# Nanobody side chains at a mixed nonpolar and charged site on RepB

This site on RepB, a protein from Lactobacillales, posed a problem of mixed chemistry. Nonpolar side chains on its helices lay among acidic and basic ones, so a nanobody had to cover greasy surface without burying charges unpaired.

Target sequence: MENENRTDWTLPRKNLNPKTKQPYKRGRNWWIVVYPESLPENWKEIISTEPVAISPLHDKDVNADGTKKKPHYHIVFNYKGNKSFEQMDEMARVLRAPIPERVLLQSFK

Starting nanobody sequence: QLQLVESGGGLVQAGGSMRLSCAASRNIIQFTVGWHRQAPGKQRELVAKILYTVPTYADSVKGRFTISRDNTKNTVYLQMNSLKVEDTAVYYCAAIPFSTNEEYWGQGTQVTVSS

The predicted pose of the binder on its target:
């Protein structure tokens, strides 16, 4: 029973979460907030090959101080295998989006 | 199935430039495509990769190498400037889809940098 070794495609960098001082956790489910004004022109084509669910546009949310939040979508990625934070951050950069967040498995029961 | 063919390697003097090409047998838009290199007696190492429009570089080549892609030609390029003798290696093109884990590899092209 031999598993094929995969070539390491990660580059050396510090992977510690600055809040927890621990490595970012891997996971199968991730979400990214995207802003229509920042999305690349071909964003729908990019995510069309990914296992995603996209929210309706959130354009009526307000902050606690009464100011209007920017219109946004939530994109949830549901992979069969674990993704590292580094992999999901690369996808977030492709979508010109902020830092991705891992979705806890218990939220999907 | 995906085949990758590297070209553009050869002999170049230190300080010189060279461009490597990686031609794919089909569309590779959804793939992370990367250049890896292996010098004699050393482990193969990632040099640069690109996912859609986002490149990433090893520290040893930042500012000297540029990875780019032309999806209409199913081709990825590595522009290598300010070459050093330590850049001498066999350079391999590789591709992996973002959503899965199946790797595809070319046969490699030799780059030799002479002083």
């Amino acid at each position: 029973m031999e598993n094929e070794n995969r070539t390491d495609w990660t580059l050396p960098r510090k992977n510690l979460n600055p809040k927890t001082k621990q490595p970012y956790k891997r996971g199968r489910n991730w979400w990214i907030v995207v802003y229509p004004e920042s999305l690349p022109e071909n964003w729908k084509e990019i995510i069309s090959t990914e296992p995603v669910a996209i929210s309706p546009l959130h354009d009526k949310d307000v902050n606690a101080d009464g100011t209007k939040k920017k219109p946004h979508y939530h994109i949830v990625f549901n992979y069969k295998g674990n993704k590292s934070f580094e992999q999901m951050d690369e996808m977030a950069r492709v979508l010109r989006a902020p830092i991705p967040e891992r979705v806890l498995l218990q939220s999907f029961k | 199935q995906l085949q990758l063919v590297e070209s553009g390697g050869g002999l170049v003097q230190a300080g010189g430039s060279m461009r490597l090409s990686c031609a794919a047998s089909r569309n590779i838009i959804q793939f992370t495509v990367g250049w890896h290199r292996q010098a004699p007696g050393k482990q193969r190492e990632l040099v640069a990769k690109i996912l859609y429009t986002v490149p990433t570089y090893a520290d040893s080549v930042k500012g000297r190498f540029t990875i780019s892609r032309d999806n209409t030609k199913n081709t990825v390029y590595l522009q290598m400037n300010s070459l050093k003798v330590e850049d001498t290696a066999v350079y391999y093109c590789a591709a992996i889809p973002f959503s899965t884990n199946e790797e595809y590899w070319g046969q490699g092209t030799q780059v030799t940098v002479s002083s």

All structures and effects on binding described here came from computational prediction, and none from laboratory measurement. Residues were numbered sequentially along each chain, without an antibody numbering scheme. Each variant was made from, and compared with, the working design, meaning the best design up to that point.

## CDR2 and CDR3 against the helical face

The first variant combined L to F at position 51 with S to P at position 99. Binder L51, in CDR2, rested on target E90 and V94, while S99, in CDR3, grazed target T49, E50, Y79 and K83. These edits yielded a looser predicted binder, which could not be placed reliably on the target. Proline may have restricted CDR3 or removed a useful backbone amide hydrogen, although neither edit was isolated.

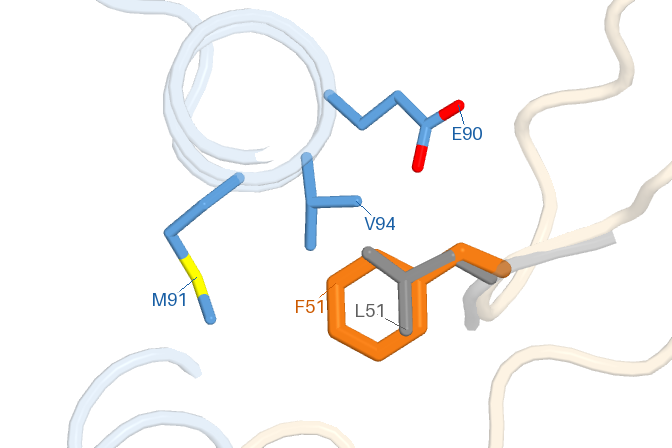
L to F at position 51 beside target E90, M91 and V94, with the old side chain gray, the new one orange and target residues blue. In every panel, a dashed line is a polar contact in that particular model; the text follows the consensus of the predictions, so the two can differ.

Next came Q to S at position 30 and F to Y at position 98. In CDR1, Q30 lay against target T49. In CDR3, F98 nestled among target Y79, Q87, M88 and M91 and made a backbone hydrogen bond to target K83. With both edits in place, the target was predicted to be engaged about as well as by the working design, which was retained. Binder S30 only brushed the target, while Y98 kept much of the ring packing and hydrogen-bonded to the backbone of target Q87. The site apparently had room for a hydroxyl.

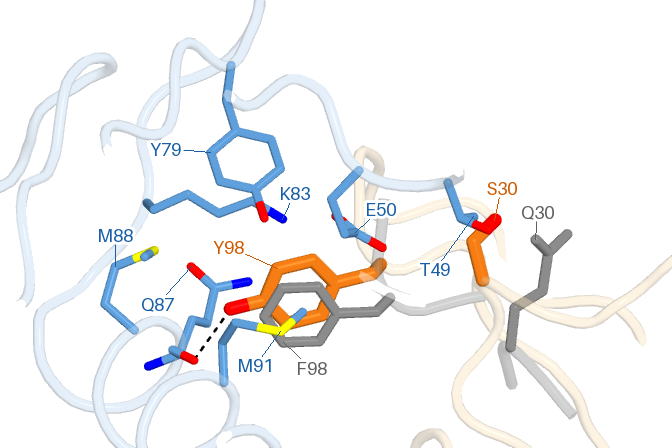
F to Y at position 98 and Q to S at position 30, with target T49, Y79, K83, Q87 and M91.

A single edit, F to K at position 98, replaced that same ring beside target Y79 and M91. Per the model, binding moved sharply downward, and no dependable pose emerged. A flexible, charged lysine was probably a poor substitute for a flat ring among tyrosine and methionine side chains.

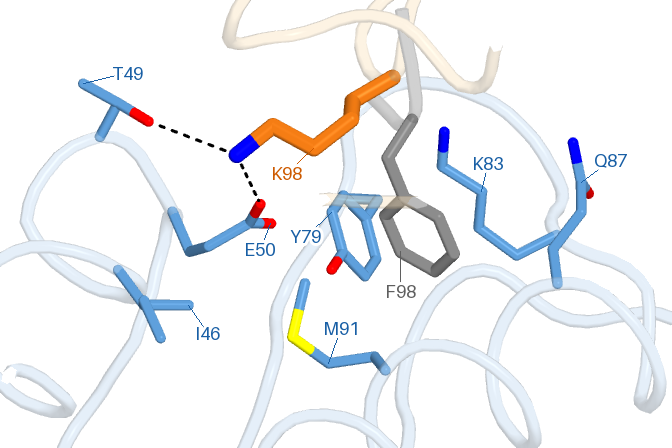
F to K at position 98, with target Y79, K83, Q87 and M91.

F to Y at position 98 was then paired with V to M at position 33, a CDR1 residue in faint contact with target W9. The computed binding outlook was negative, with the pose left uncertain. Because Y98 had been tolerated in another pairing, suspicion fell on the longer methionine, which may have disturbed the nanobody's own packing.

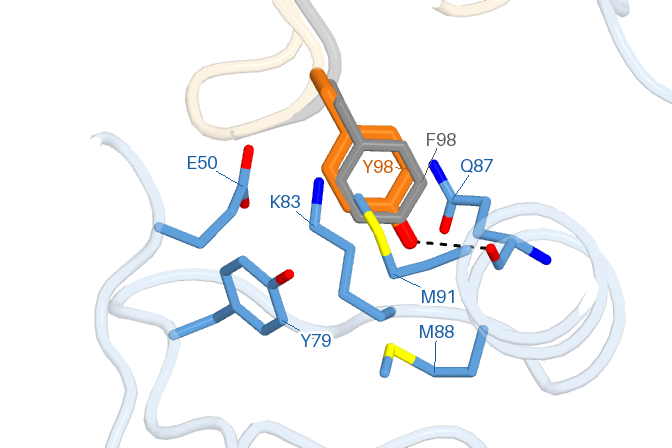
F to Y at position 98, with target Y79, Q87, M88 and M91.

Another variant joined L to Y at position 51, over target E90 and V94, with A to P at position 95, where CDR3 skimmed target W9. In silico, the pair lowered affinity and gave no trustworthy placement. Either a hydroxyl near nonpolar surface or a proline at the base of CDR3 could have been responsible.

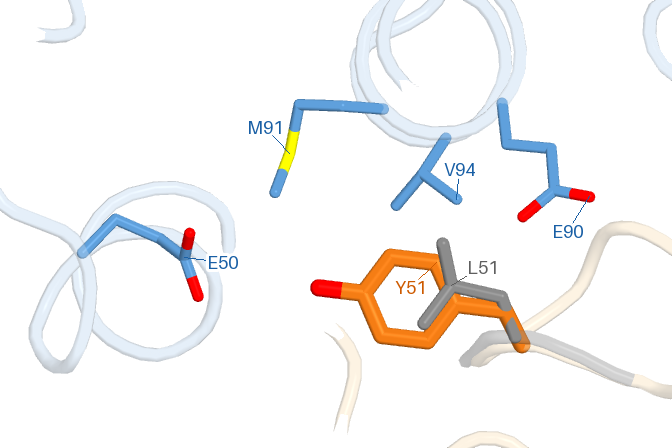
L to Y at position 51, with target E50, E90, M91 and V94.

## Polar contacts and the target's N-terminal segment

Y to A at position 52 was combined with N to E at position 101. In CDR2, Y52 covered target I46 and V94 and hydrogen-bonded to the I46 backbone. In CDR3, N101 met target R6 through packing and a backbone hydrogen bond. The edits produced roughly equivalent predicted binding and were not kept. Both new residues held the packing without those hydrogen bonds. New contacts from binder N27 to target E45, and from binder I29 to target E45 and I46, may have compensated.

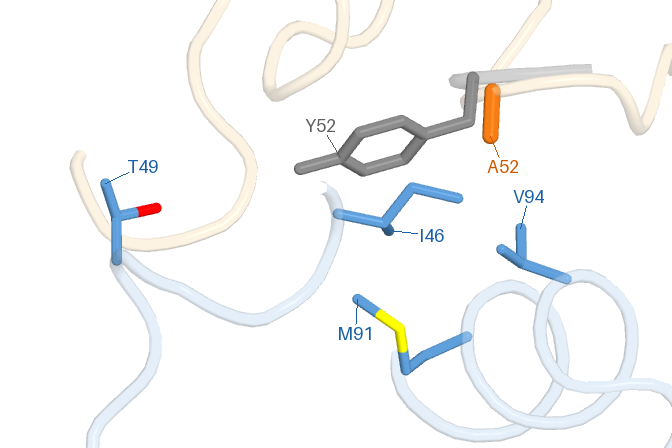
Y to A at position 52, with target I46, T49, M91 and V94.

E to G at position 102 removed a CDR3 side chain that had no lasting contact with the target. It yielded a binder modelled as about equal to the working design, which stayed unchanged. The glycine lightly touched target R6, and binder K49 gained a salt bridge to target E86. The glutamate seemed dispensable.

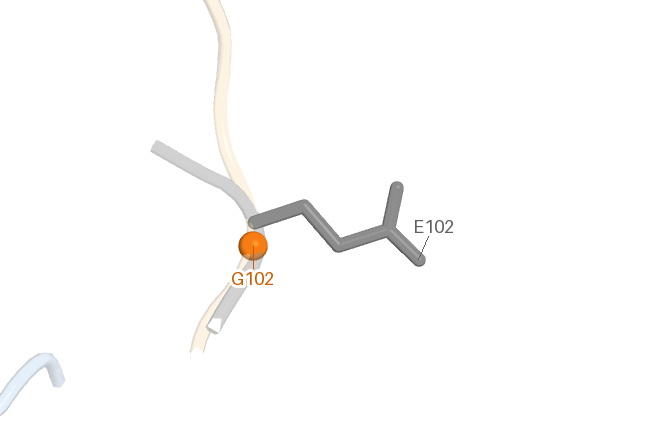
E to G at position 102, with no target residue near enough to draw.

K to N at position 49 came with Y to K at position 52, the residue covering target I46 and V94. Binder K49, in CDR2, had formed a salt bridge with target E90, lain against target W9 and hydrogen-bonded to its backbone. With these edits in place, predicted engagement was worse and the pose was unresolved. Loss of the salt bridge and a new charge beside nonpolar residues were both plausible causes.

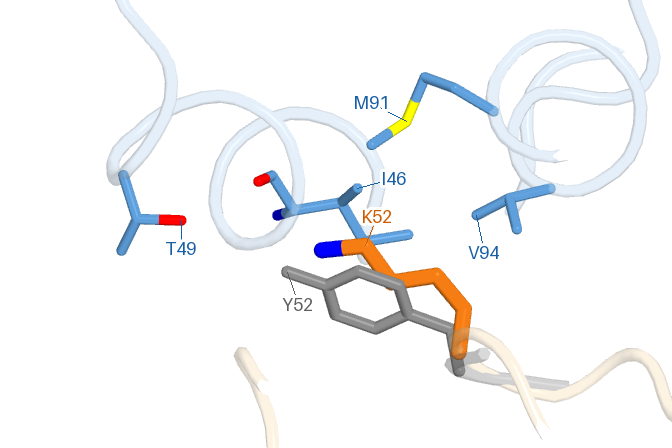
Y to K at position 52, laid onto the earlier design's pose, with target I46, T49, M91 and V94.

L to V at position 51, made alone, shortened the side chain resting on target E90 and V94. Per the model, binding moved downward, without a reliable pose. The shorter, beta-branched valine probably could not reach the helix as leucine had.

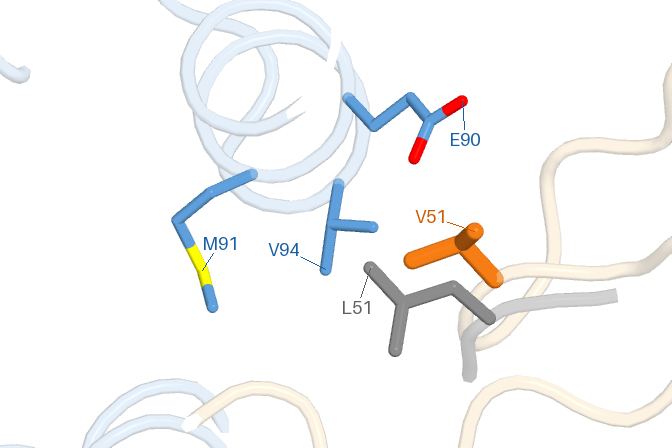
L to V at position 51, with target E90, M91 and V94.

A to R at position 58 and T to D at position 100 placed charges where CDR2 grazed target L11 and CDR3 grazed target K83, respectively. The predicted outlook was neutral, and neither edit was carried forward. Both contacts stayed marginal, and binder D100 formed no salt bridge with target K83, suggesting that proximity alone did not pair the charges.

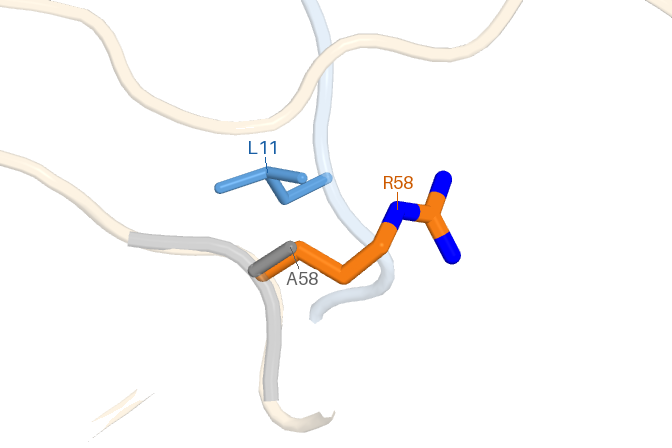
A to R at position 58, with target L11.

## The CDR loops around the helices and their rim

P to T at position 55 altered a CDR2 residue that made no sustained target contact. In silico, it raised affinity, and the variant became the working design. Binder T55 also stayed clear of the target, although binder T100 gained a backbone hydrogen bond to target K83. Local contacts did not explain the gain, but removing proline may have let the loop settle differently.

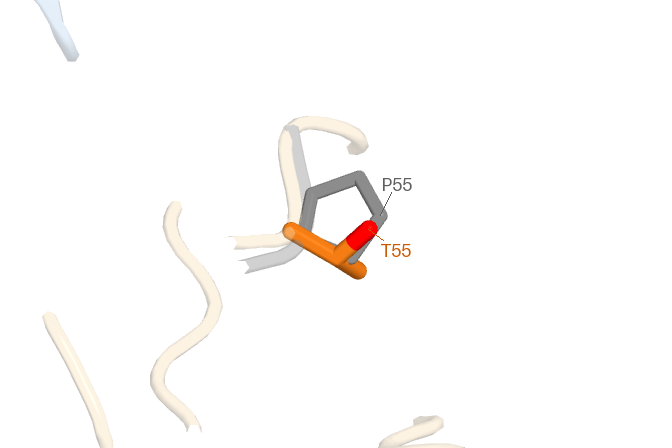
P to T at position 55, with no target residue near enough to draw.

In CDR1, T to S at position 32 accompanied V to L at position 33. Binder T32 had pressed against target W9, which V33 only brushed. The pair produced looser predicted binding. Both new residues merely skimmed target W9, although binder Y52 gained hydrogen bonds to target T49 and E50. The lost threonine methyl may have mattered, as may the extra bulk at position 33, which would also fit the methionine variant.

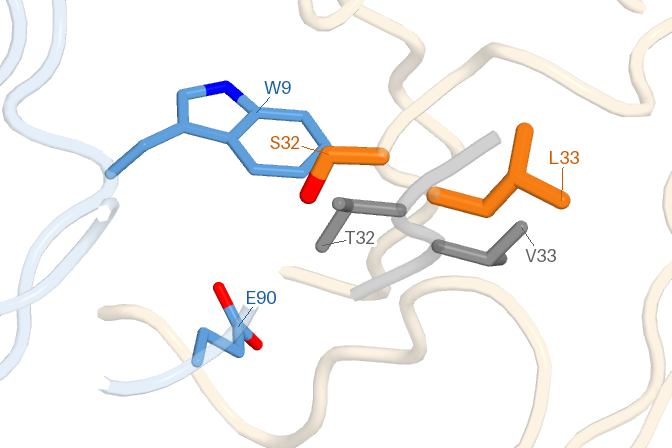
T to S at position 32 and V to L at position 33, with target W9 and E90.

T to D at position 53, in CDR2, and P to L at position 97, in CDR3, changed residues lacking any persistent target contact. Together they yielded a tighter predicted binder, which became the working design. Binder D53 formed a salt bridge with target R96, while L97 remained out of contact. Elsewhere, binder E103 gained a hydrogen bond to target W9, binder F98 lost its packing against target Y79, and binder T100 lost its bond to target K83. The new charge pair was the likeliest explanation, though an effect of L97 on loop shape could not be excluded.

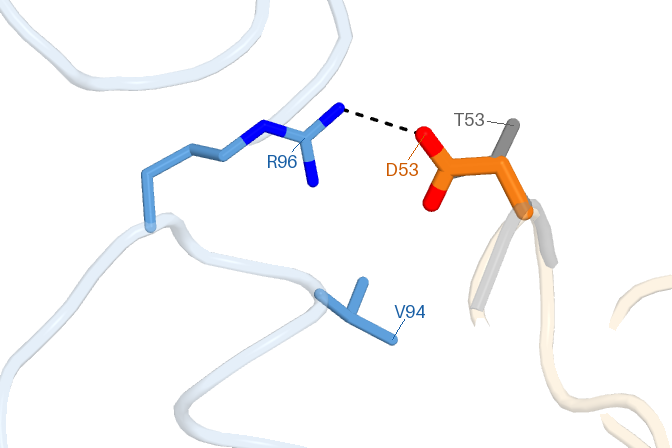
T to D at position 53, with target V94 and R96.

Q to G at position 30 was then paired with L to F at position 51. Binder Q30 by now also hydrogen-bonded to target T49, and binder L51 still sat on target E90 and V94. With these edits in place, modelled engagement about matched the working design, which was retained. Binder G30 lost contact, whereas F51 additionally reached target M91, so a loss and a gain may have cancelled. This tolerance of phenylalanine pointed toward P99 as the liability in the first variant, though the backgrounds differed.

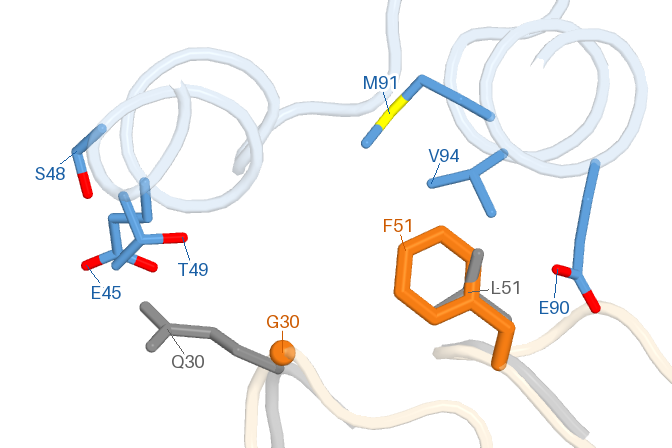
L to F at position 51 and Q to G at position 30, with target T49, E90, M91 and V94.

Y to F at position 52 removed the hydroxyl from the ring covering target I46 and V94. Per the model, binding moved neither up nor down appreciably, and tyrosine was kept. Phenylalanine made the same contacts, suggesting that the hydroxyl contributed little.

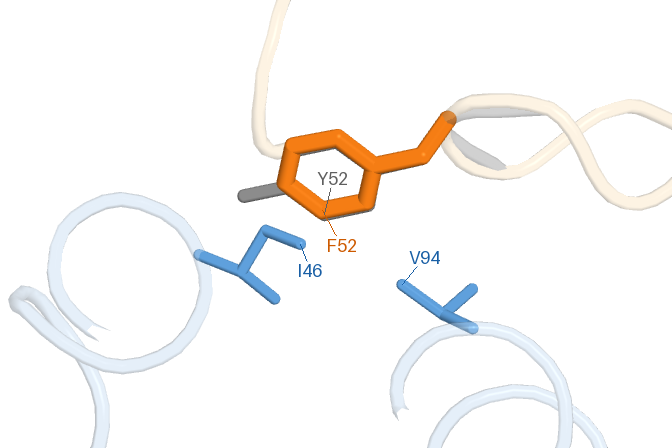
Y to F at position 52, with target I46 and V94.

Within CDR3, I to E at position 96 was combined with S to V at position 99. Binder I96 leaned on target W9, and binder S99 had only glancing contact with target T49, E50, Y79 and K83. The predicted outlook was positive, and both edits were adopted. Binder V99 packed against target Y79 and made a backbone hydrogen bond to target K83, while E96 just reached target Q87. The pose shifted, and binder T32, H36 and L46 lost their packing on target W9. A closer fit of CDR3 may have outweighed that loss, but neither edit could be credited alone.

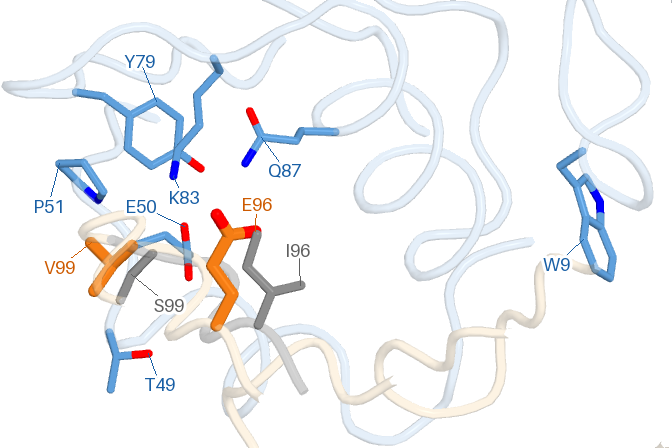
S to V at position 99 and I to E at position 96, with target W9, Y79, K83 and Q87.

## The assembled interface

This last variant was the best overall, with far better predicted binding than the start. It carried T to D at position 53, P to T at position 55, I to E at position 96, P to L at position 97 and S to V at position 99, and its interface was modelled with confidence.

Final nanobody sequence: QLQLVESGGGLVQAGGSMRLSCAASRNIIQFTVGWHRQAPGKQRELVAKILYDVTTYADSVKGRFTISRDNTKNTVYLQMNSLKVEDTAVYYCAAELFVTNEEYWGQGTQVTVSS

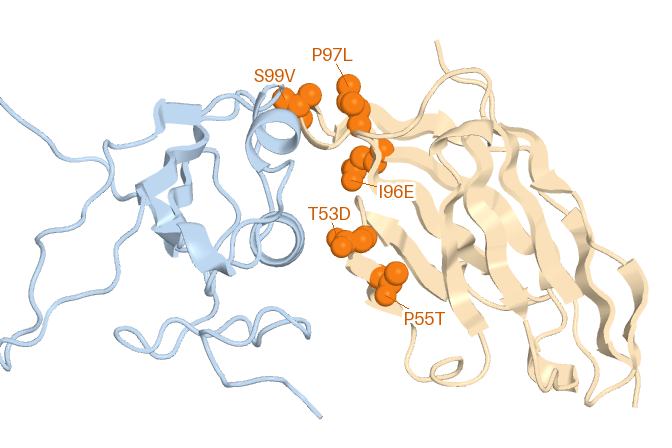
The whole final complex, with the target pale blue, the binder pale orange and side chains that differ from the start as orange spheres.

The predictions favored a nonpolar center bordered by paired charges. At the center, they favored an aromatic ring at binder position 98 against target Q87 and M91, and leucine or possibly phenylalanine at position 51 against target E90, M91 and V94. Binder Y52 and V54 extended the cover around target V94, with position 52 also accepting phenylalanine or, in one pairing, alanine. At the border, the best design matched binder K49 with target E86 and E90, and binder D53 with target R96. Its V99 lay against target Y79, and its F98, V99 and N101 hydrogen-bonded to the target loop around K83. Packing on target W9 was not required in that pose.

The predictions argued most directly against lysine at binder position 98, valine at position 51 and proline at position 55. Less certainly, because the edits came in pairs, they disfavored larger side chains at position 33, prolines in CDR3, and losing the charge at position 49 while adding one at position 52.